The starting design is an 81-residue helical minibinder that lays its first two helices against dihydrofolate reductase from Dialister. All structures and binding outcomes described here come from computation, and none has been measured.

Target sequence: MSLSIIVARAANGVIGNDNKLIWHLPDDLKIFKSRTMGRPIIMGRKTFESLPKMLPGRVHYVLTGNRAYSVPEGVYVFHTVKELLSALPEGENFIIGGEKTYEAMFPYADKMYITEIEKEYDGDAVFPSFRKEEWKETESVMGKGDPVHRFVTYERVRG

Starting binder sequence: DEEDELGEEIAKEFQKLINLLEKKIKKTKDKKLRKKLKDIKDEIIDLSNKEAFKMLINESIIETADELYAAFDKARKILAE

The two are predicted to dock like this:
Amino acid sequence: MSLSIIVARAANGVIGNDNKLIWHLPDDLKIFKSRTMGRPIIMGRKTFESLPKMLPGRVHYVLTGNRAYSVPEGVYVFHTVKELLSALPEGENFIIGGEKTYEAMFPYADKMYITEIEKEYDGDAVFPSFRKEEWKETESVMGKGDPVHRFVTYERVRG
Amino acid sequence: DEEDELGEEIAKEFQKLINLLEKKIKKTKDKKLRKKLKDIKDEIIDLSNKEAFKMLINESIIETADELYAAFDKARKILAE
């Protein structure tokens, strides 16, 4: 099994505010859907609660410290990163946020799909900083529209 | 297609209006007007997130687009105050 981060972030690292997207990028949403379709998506409680209903074709894995947290049938709940990692199926699994989940899962990620937005935003959630020498940029494609953004793939450098 | 073009047009207007609203909020000292500006900005962001979700689940965005255009018009009126 492998772990991939998928995230859009501002130039100052902001990823959202009040559990909401603060930009409107249709091409980013299309890429998110295309990459995650048919794969497990891993999220924190607040991100899960921000969804009006479950995303079709994606199995939802929710990480929360609340041991009494109740979820609909077909959703999996885990209370530690170790439990979650032990339950992940073979193939690519996607970490979709929020801030605490990115932080907790970052050490285990093999790949990051980052939409690099070339504008600073005010917000209450940020993506963890990382050392660029620990990651290799393997793809970079310019996005369409405003704000200016690039779809960048990072792969973790071994050894 | 028609929904792709609509989504791109909305994204362009969204960013333009958010930029203007943020600038006006920073400059506005009157509490009532500042609250109006913040409220319409929040409404536009909420509608944008609703549209994003519809795209993720393959639902039509035409109804959400209508709501966004109405909110854009409301924002333009408040910006003119």

In binder helix 1, Ala11 and Phe14 rest on the target stretch from Ile22 to Pro26. Helix 2 runs from target Lys20, past His24, to a largely nonpolar surface that includes Leu29, Phe32 and Leu55. Several acidic binder residues pair with target lysines. Each variant is built on the best design so far, the incumbent, and compared with it.

Ser48Asp replaces a helix 2 serine that lies against target His24 and hydrogen-bonds to it. Predicted binding is much weaker. The aspartate keeps both interactions, although binder Glu51 stops packing on the histidine. Placing a second negative charge near Glu51 may be costly in this setting.

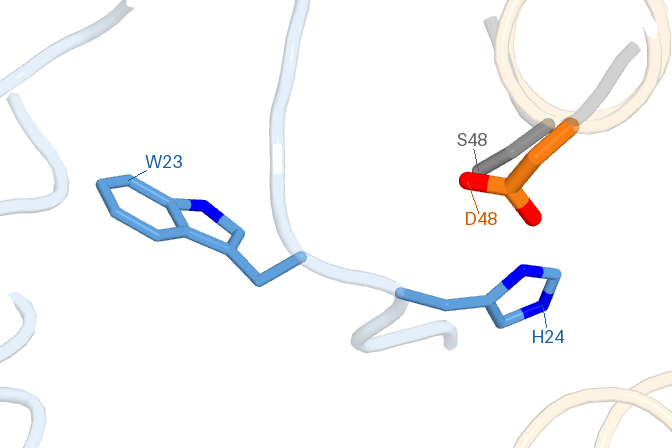
Ser48Asp beside target Trp23 and His24, with the old side chain gray, the new one orange and target residues blue. Each close-up shows one of several predicted models, with close polar atoms joined by dashes; the text goes by what most predictions agree on, which may be fewer bonds.

Ala11Thr enlarges a helix 1 residue whose methyl group sits against target His24 and Pro26. Predicted affinity decreases sharply. Threonine retains those contacts and adds a hydrogen bond to the His24 backbone, so the problem may be fitting a branched side chain into a tight space.

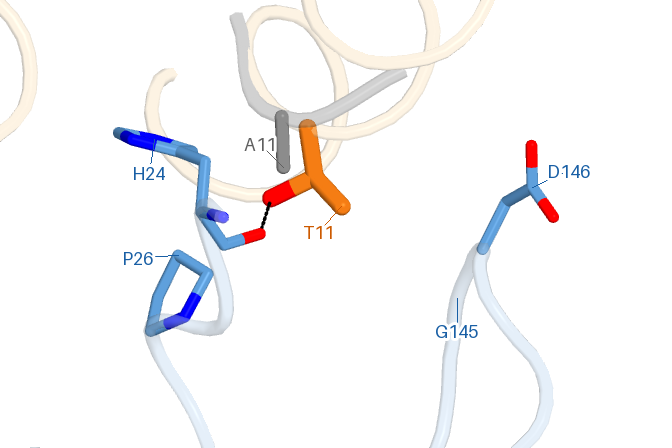
Ala11Thr with target His24, Pro26, Gly145 and Asp146.

Ala11Ser puts an unbranched, polar side chain at the same spot over target His24 and Pro26. The variant is predicted to bind far more weakly. Serine hydrogen-bonds to His24 but loses the packing on both residues, suggesting that a polar contact cannot replace the snug fit of the methyl group.

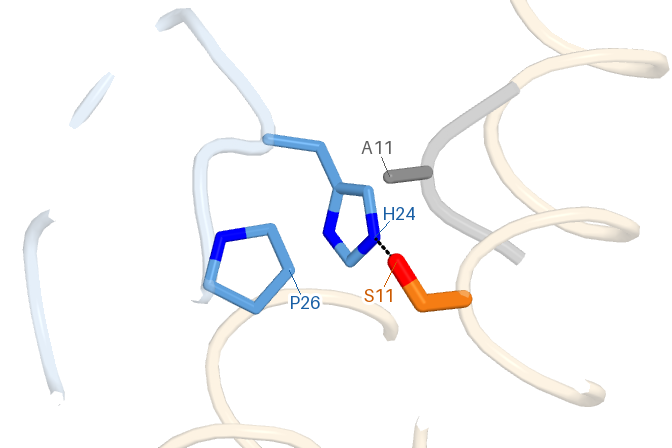
Ala11Ser next to target His24 and Pro26.

Asn49Glu alters a binder residue that touches target Lys20 and Leu21 and hydrogen-bonds to the Leu21 backbone. A large decrease in predicted affinity follows. Glutamate makes similar contacts, but others disappear, including the salt bridge from binder Asp46 to Lys20 and the hydrogen bond from binder Ser48 to target His24. The longer, charged side chain probably unsettles its neighbours.

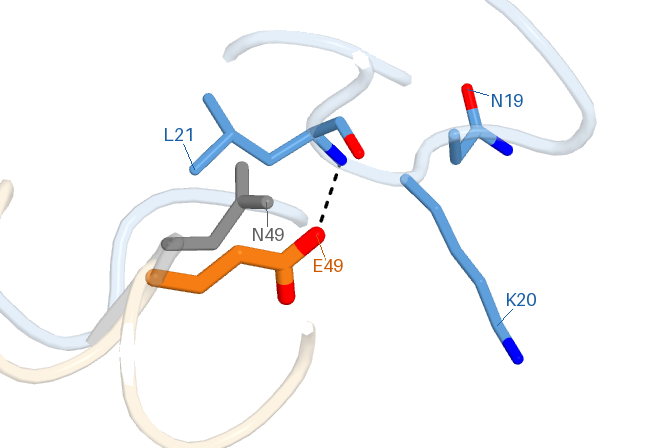
Asn49Glu alongside target Asn19, Lys20 and Leu21.

Ala11Tyr exchanges the methyl group facing target His24 and Pro26 for an aromatic side chain. Binding is predicted to be much weaker. The binder can no longer be placed reliably on the target, plausibly because the ring has no room.

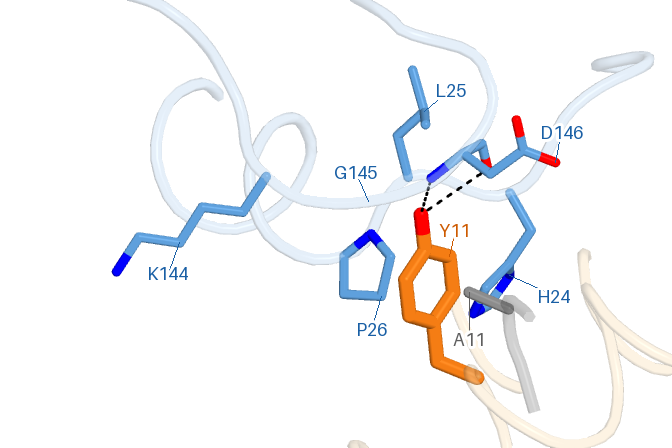
Ala11Tyr among target His24 to Pro26 and Lys144 to Asp146.

Ile57Arg swaps the residue at the end of helix 2 that leans on target Pro56. Predicted affinity is essentially unchanged, and isoleucine stays. Arginine still contacts Pro56 and also lies along target Lys53, while binder Glu59 loses its salt bridge to that lysine. Added packing and poorer electrostatics may cancel.

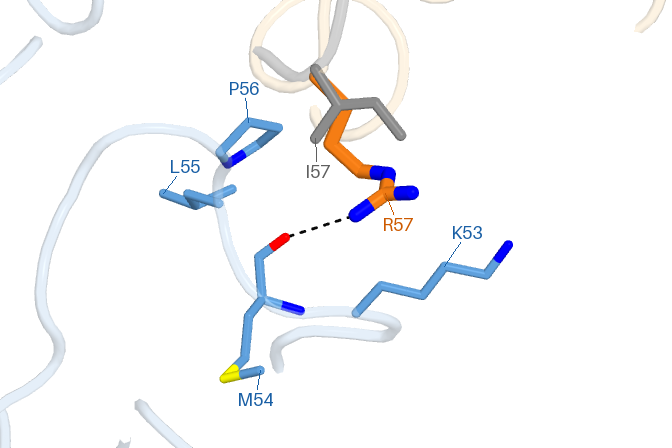
Ile57Arg near target Lys53, Met54, Leu55 and Pro56.

Leu56Arg changes a binder leucine that nestles against target Leu29 and Phe32, with a backbone hydrogen bond to target Arg58. Predicted binding becomes far weaker. No dependable arrangement of the complex emerges, and a likely cause is the cost of pushing a charge onto a hydrophobic patch.

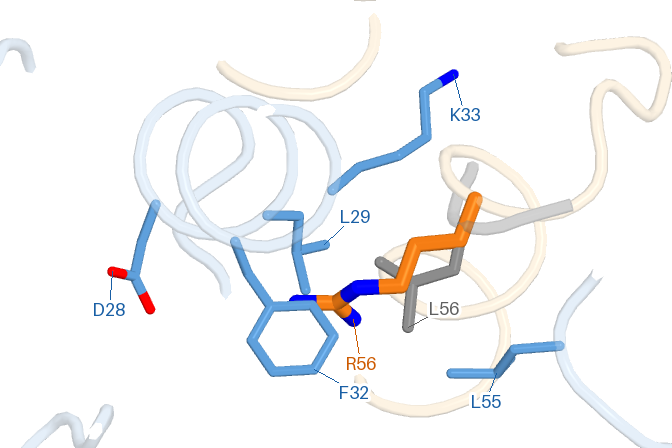
Leu56Arg overlaid on the earlier design's pose, with target Leu29, Phe32, Lys33 and Leu55.

Gln15Asn shortens a helix 1 side chain that hydrogen-bonds to target Tyr121 and contacts Asp146 and Pro147. Predicted affinity increases, and this variant replaces the starting design as the incumbent. Asparagine keeps the packing and now hydrogen-bonds to the backbones of target His24 and Asp146. The shorter amide seems well placed to bridge two target loops.

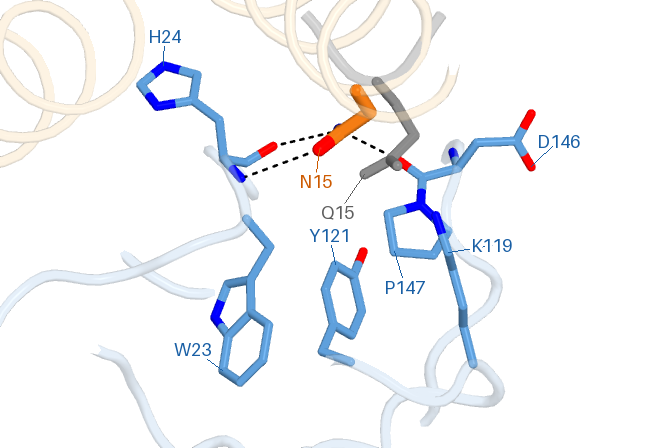
Gln15Asn with target His24, Tyr121, Asp146 and Pro147.

Asp46Trp replaces the helix 2 aspartate that forms a salt bridge with target Lys20. The result is much weaker predicted binding. Tryptophan only grazes the lysine, and binder Leu56 loses its packing on target Leu29. The large ring apparently offers little in return for the lost charge pair.

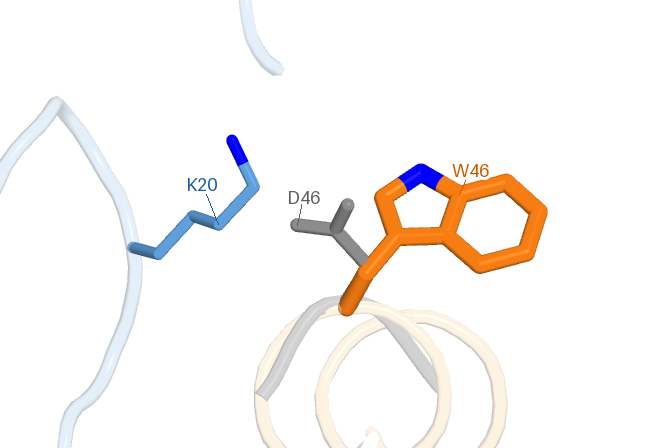
Asp46Trp beside target Lys20.

Ala52Ile adds bulk to a helix 2 residue that touches target Leu29. Predicted binding is stronger, so the swap joins Asn15 in the incumbent. Isoleucine reaches target Leu21 and His24 as well as Leu29. It probably fills space that alanine leaves empty, outweighing hydrogen bonds lost by binder Asn19 and Glu51.

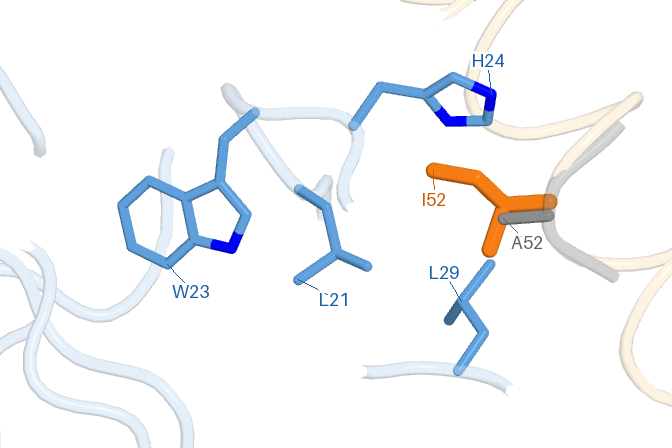
Ala52Ile among target Leu21, Trp23, His24 and Leu29.

Gly7Ala + Ser48Asp + Met55Glu changes both contact helices at once. In the incumbent, Gly7 only skims target His24 and Pro26, and Ser48 now has little contact with His24. Binder Met55 lies on target Pro26 and Leu29, with a backbone hydrogen bond to Lys33. Predicted affinity increases, and all three swaps are carried forward.

Binder Ala7 remains at the margin, while Asp48 and Glu55 both hydrogen-bond to target His24. Glu55 gives up Pro26 but retains the Leu29 and Lys33 contacts. Carboxylates around the histidine may explain the gain, though no single swap can be credited. Ser48Asp alone greatly weakens predicted binding in the starting design, so either its effect depends on its surroundings or the other swaps compensate for it.

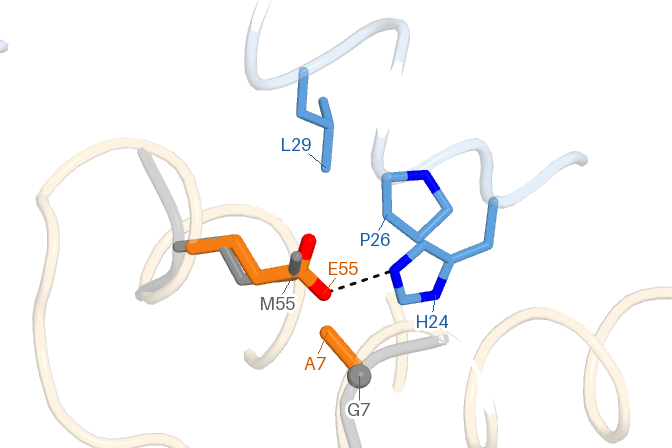
Met55Glu and Gly7Ala with target His24, Pro26 and Leu29.

Asn19Asp puts a charge on a helix 1 residue that by now just brushes target Lys119. Predicted binding stays about the same, and the swap is not kept. A salt bridge to the lysine does form, but it may gain little over leaving both charges in water.

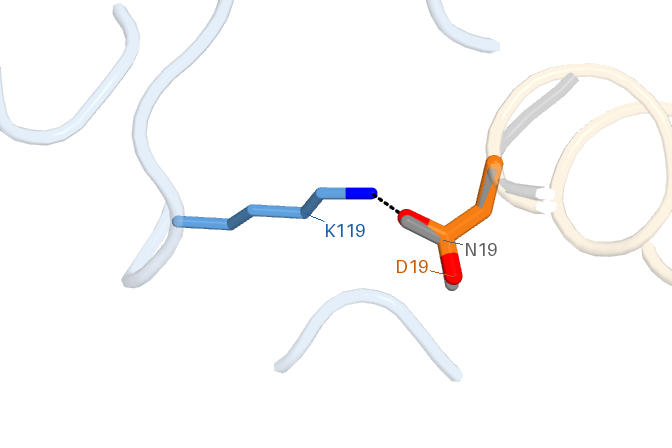
Binder Asn19Asp next to target Lys119.

Glu8Asp trims a helix 1 side chain that rests on target Pro26 in the incumbent. There is no appreciable change in predicted affinity, so glutamate remains. Aspartate scarcely reaches the proline, which suggests that this contact contributes little.

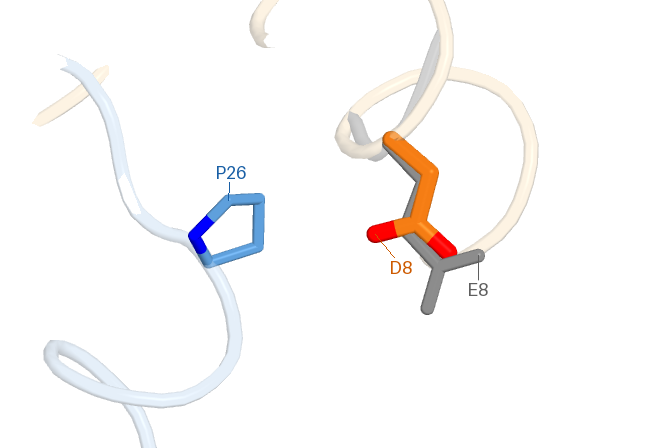
Glu8Asp beside target Pro26.

Ala11Val brings a branched, nonpolar side chain to the binder position that meets target His24 and Pro26. Predicted affinity decreases steeply. Valine keeps both contacts, but binder Phe14 loses its packing on target Ile22, Trp23 and His24, as though the extra bulk props the helix away. Together with threonine, serine and tyrosine, this points to a site that needs something both small and nonpolar.

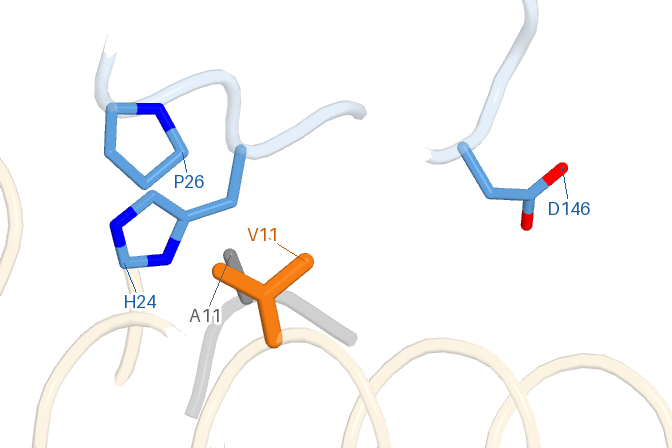
Ala11Val with target His24, Pro26 and Asp146.

Glu51Arg reverses the charge of a helix 2 residue that, in the incumbent, again hydrogen-bonds to target His24. Predicted binding is far weaker. Arginine bonds to and packs against the histidine itself, but binder Ile52 and Glu55 lose their contacts with it. The long cationic side chain likely disrupts the arrangement around His24.

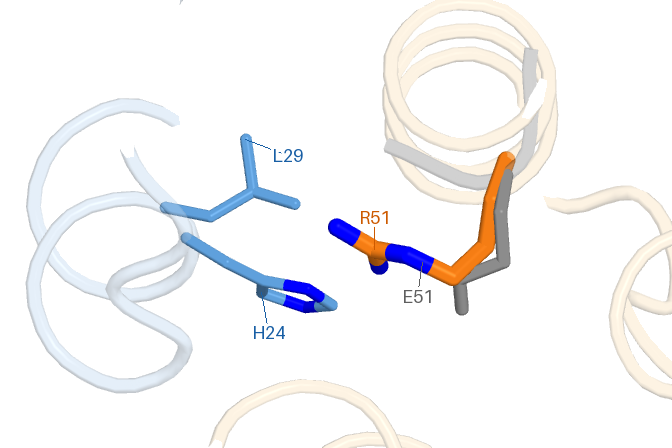
Glu51Arg near target His24 and Leu29.

Glu63Asp shortens a helix 3 residue that has no consistent contact with the target. Predicted affinity holds level, and the incumbent is retained. Aspartate finds no lasting partner either, as is reasonable for a conservative swap outside the interface.

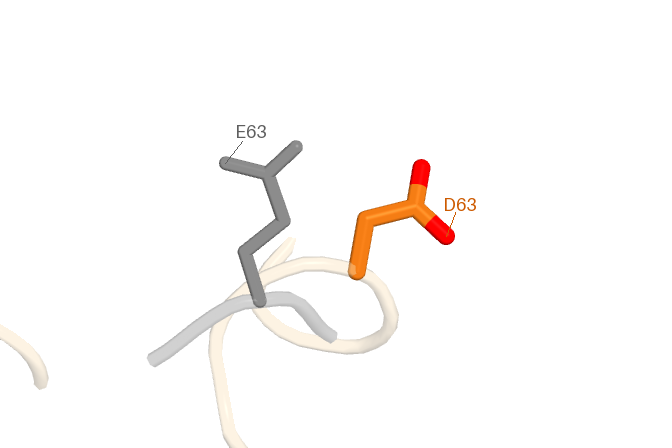
Glu63Asp, with no target residue close enough to be drawn.

The best design overall carries Gly7Ala + Gln15Asn + Ser48Asp + Ala52Ile + Met55Glu. Its predicted binding is much stronger than that of the starting design, and its interface is modelled with confidence.

Final binder sequence: DEEDELAEEIAKEFNKLINLLEKKIKKTKDKKLRKKLKDIKDEIIDLDNKEIFKELINESIIETADELYAAFDKARKILAE

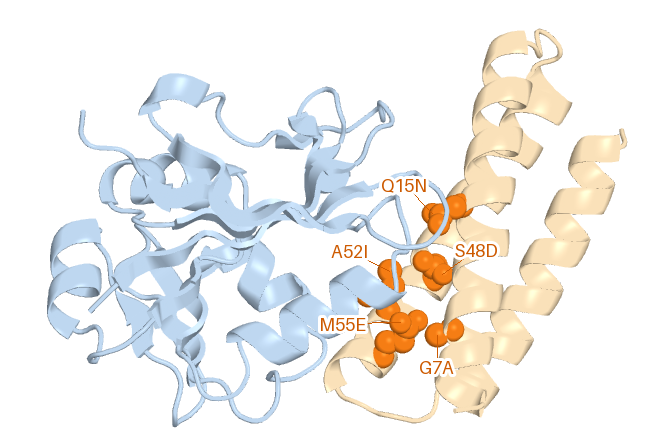
The whole final complex, with the target pale blue, the binder pale orange and side chains that differ from the start as orange spheres.

For this target, the predictions favor a binder that closes around target His24 with two helices. On helix 1, they favor a small, nonpolar Ala11, an aromatic Phe14 lying on target Ile22 to His24, and a short amide, Asn15, linking the backbones of target His24 and Asp146. On helix 2, they favor hydrophobic Ile52 and Leu56 over target Leu21, Leu29 and Phe32, with acidic Asp46 and neutral Asn49 beside target Lys20. Binder Asp48, Glu51 and Glu55 supply hydrogen bonds to the histidine, although Asp48 and Glu55 are supported only in combination with each other and Ala7.

The predictions disfavor bulk or polarity at binder position 11, glutamate at 49, arginine at 51 or 56, and trading the salt bridge at 46 for a large ring. The swaps tried at positions 8, 19, 57 and 63 make little difference. A new hydrogen bond or salt bridge does not by itself raise predicted affinity, so each swap is best judged together with what happens to its neighbours' contacts.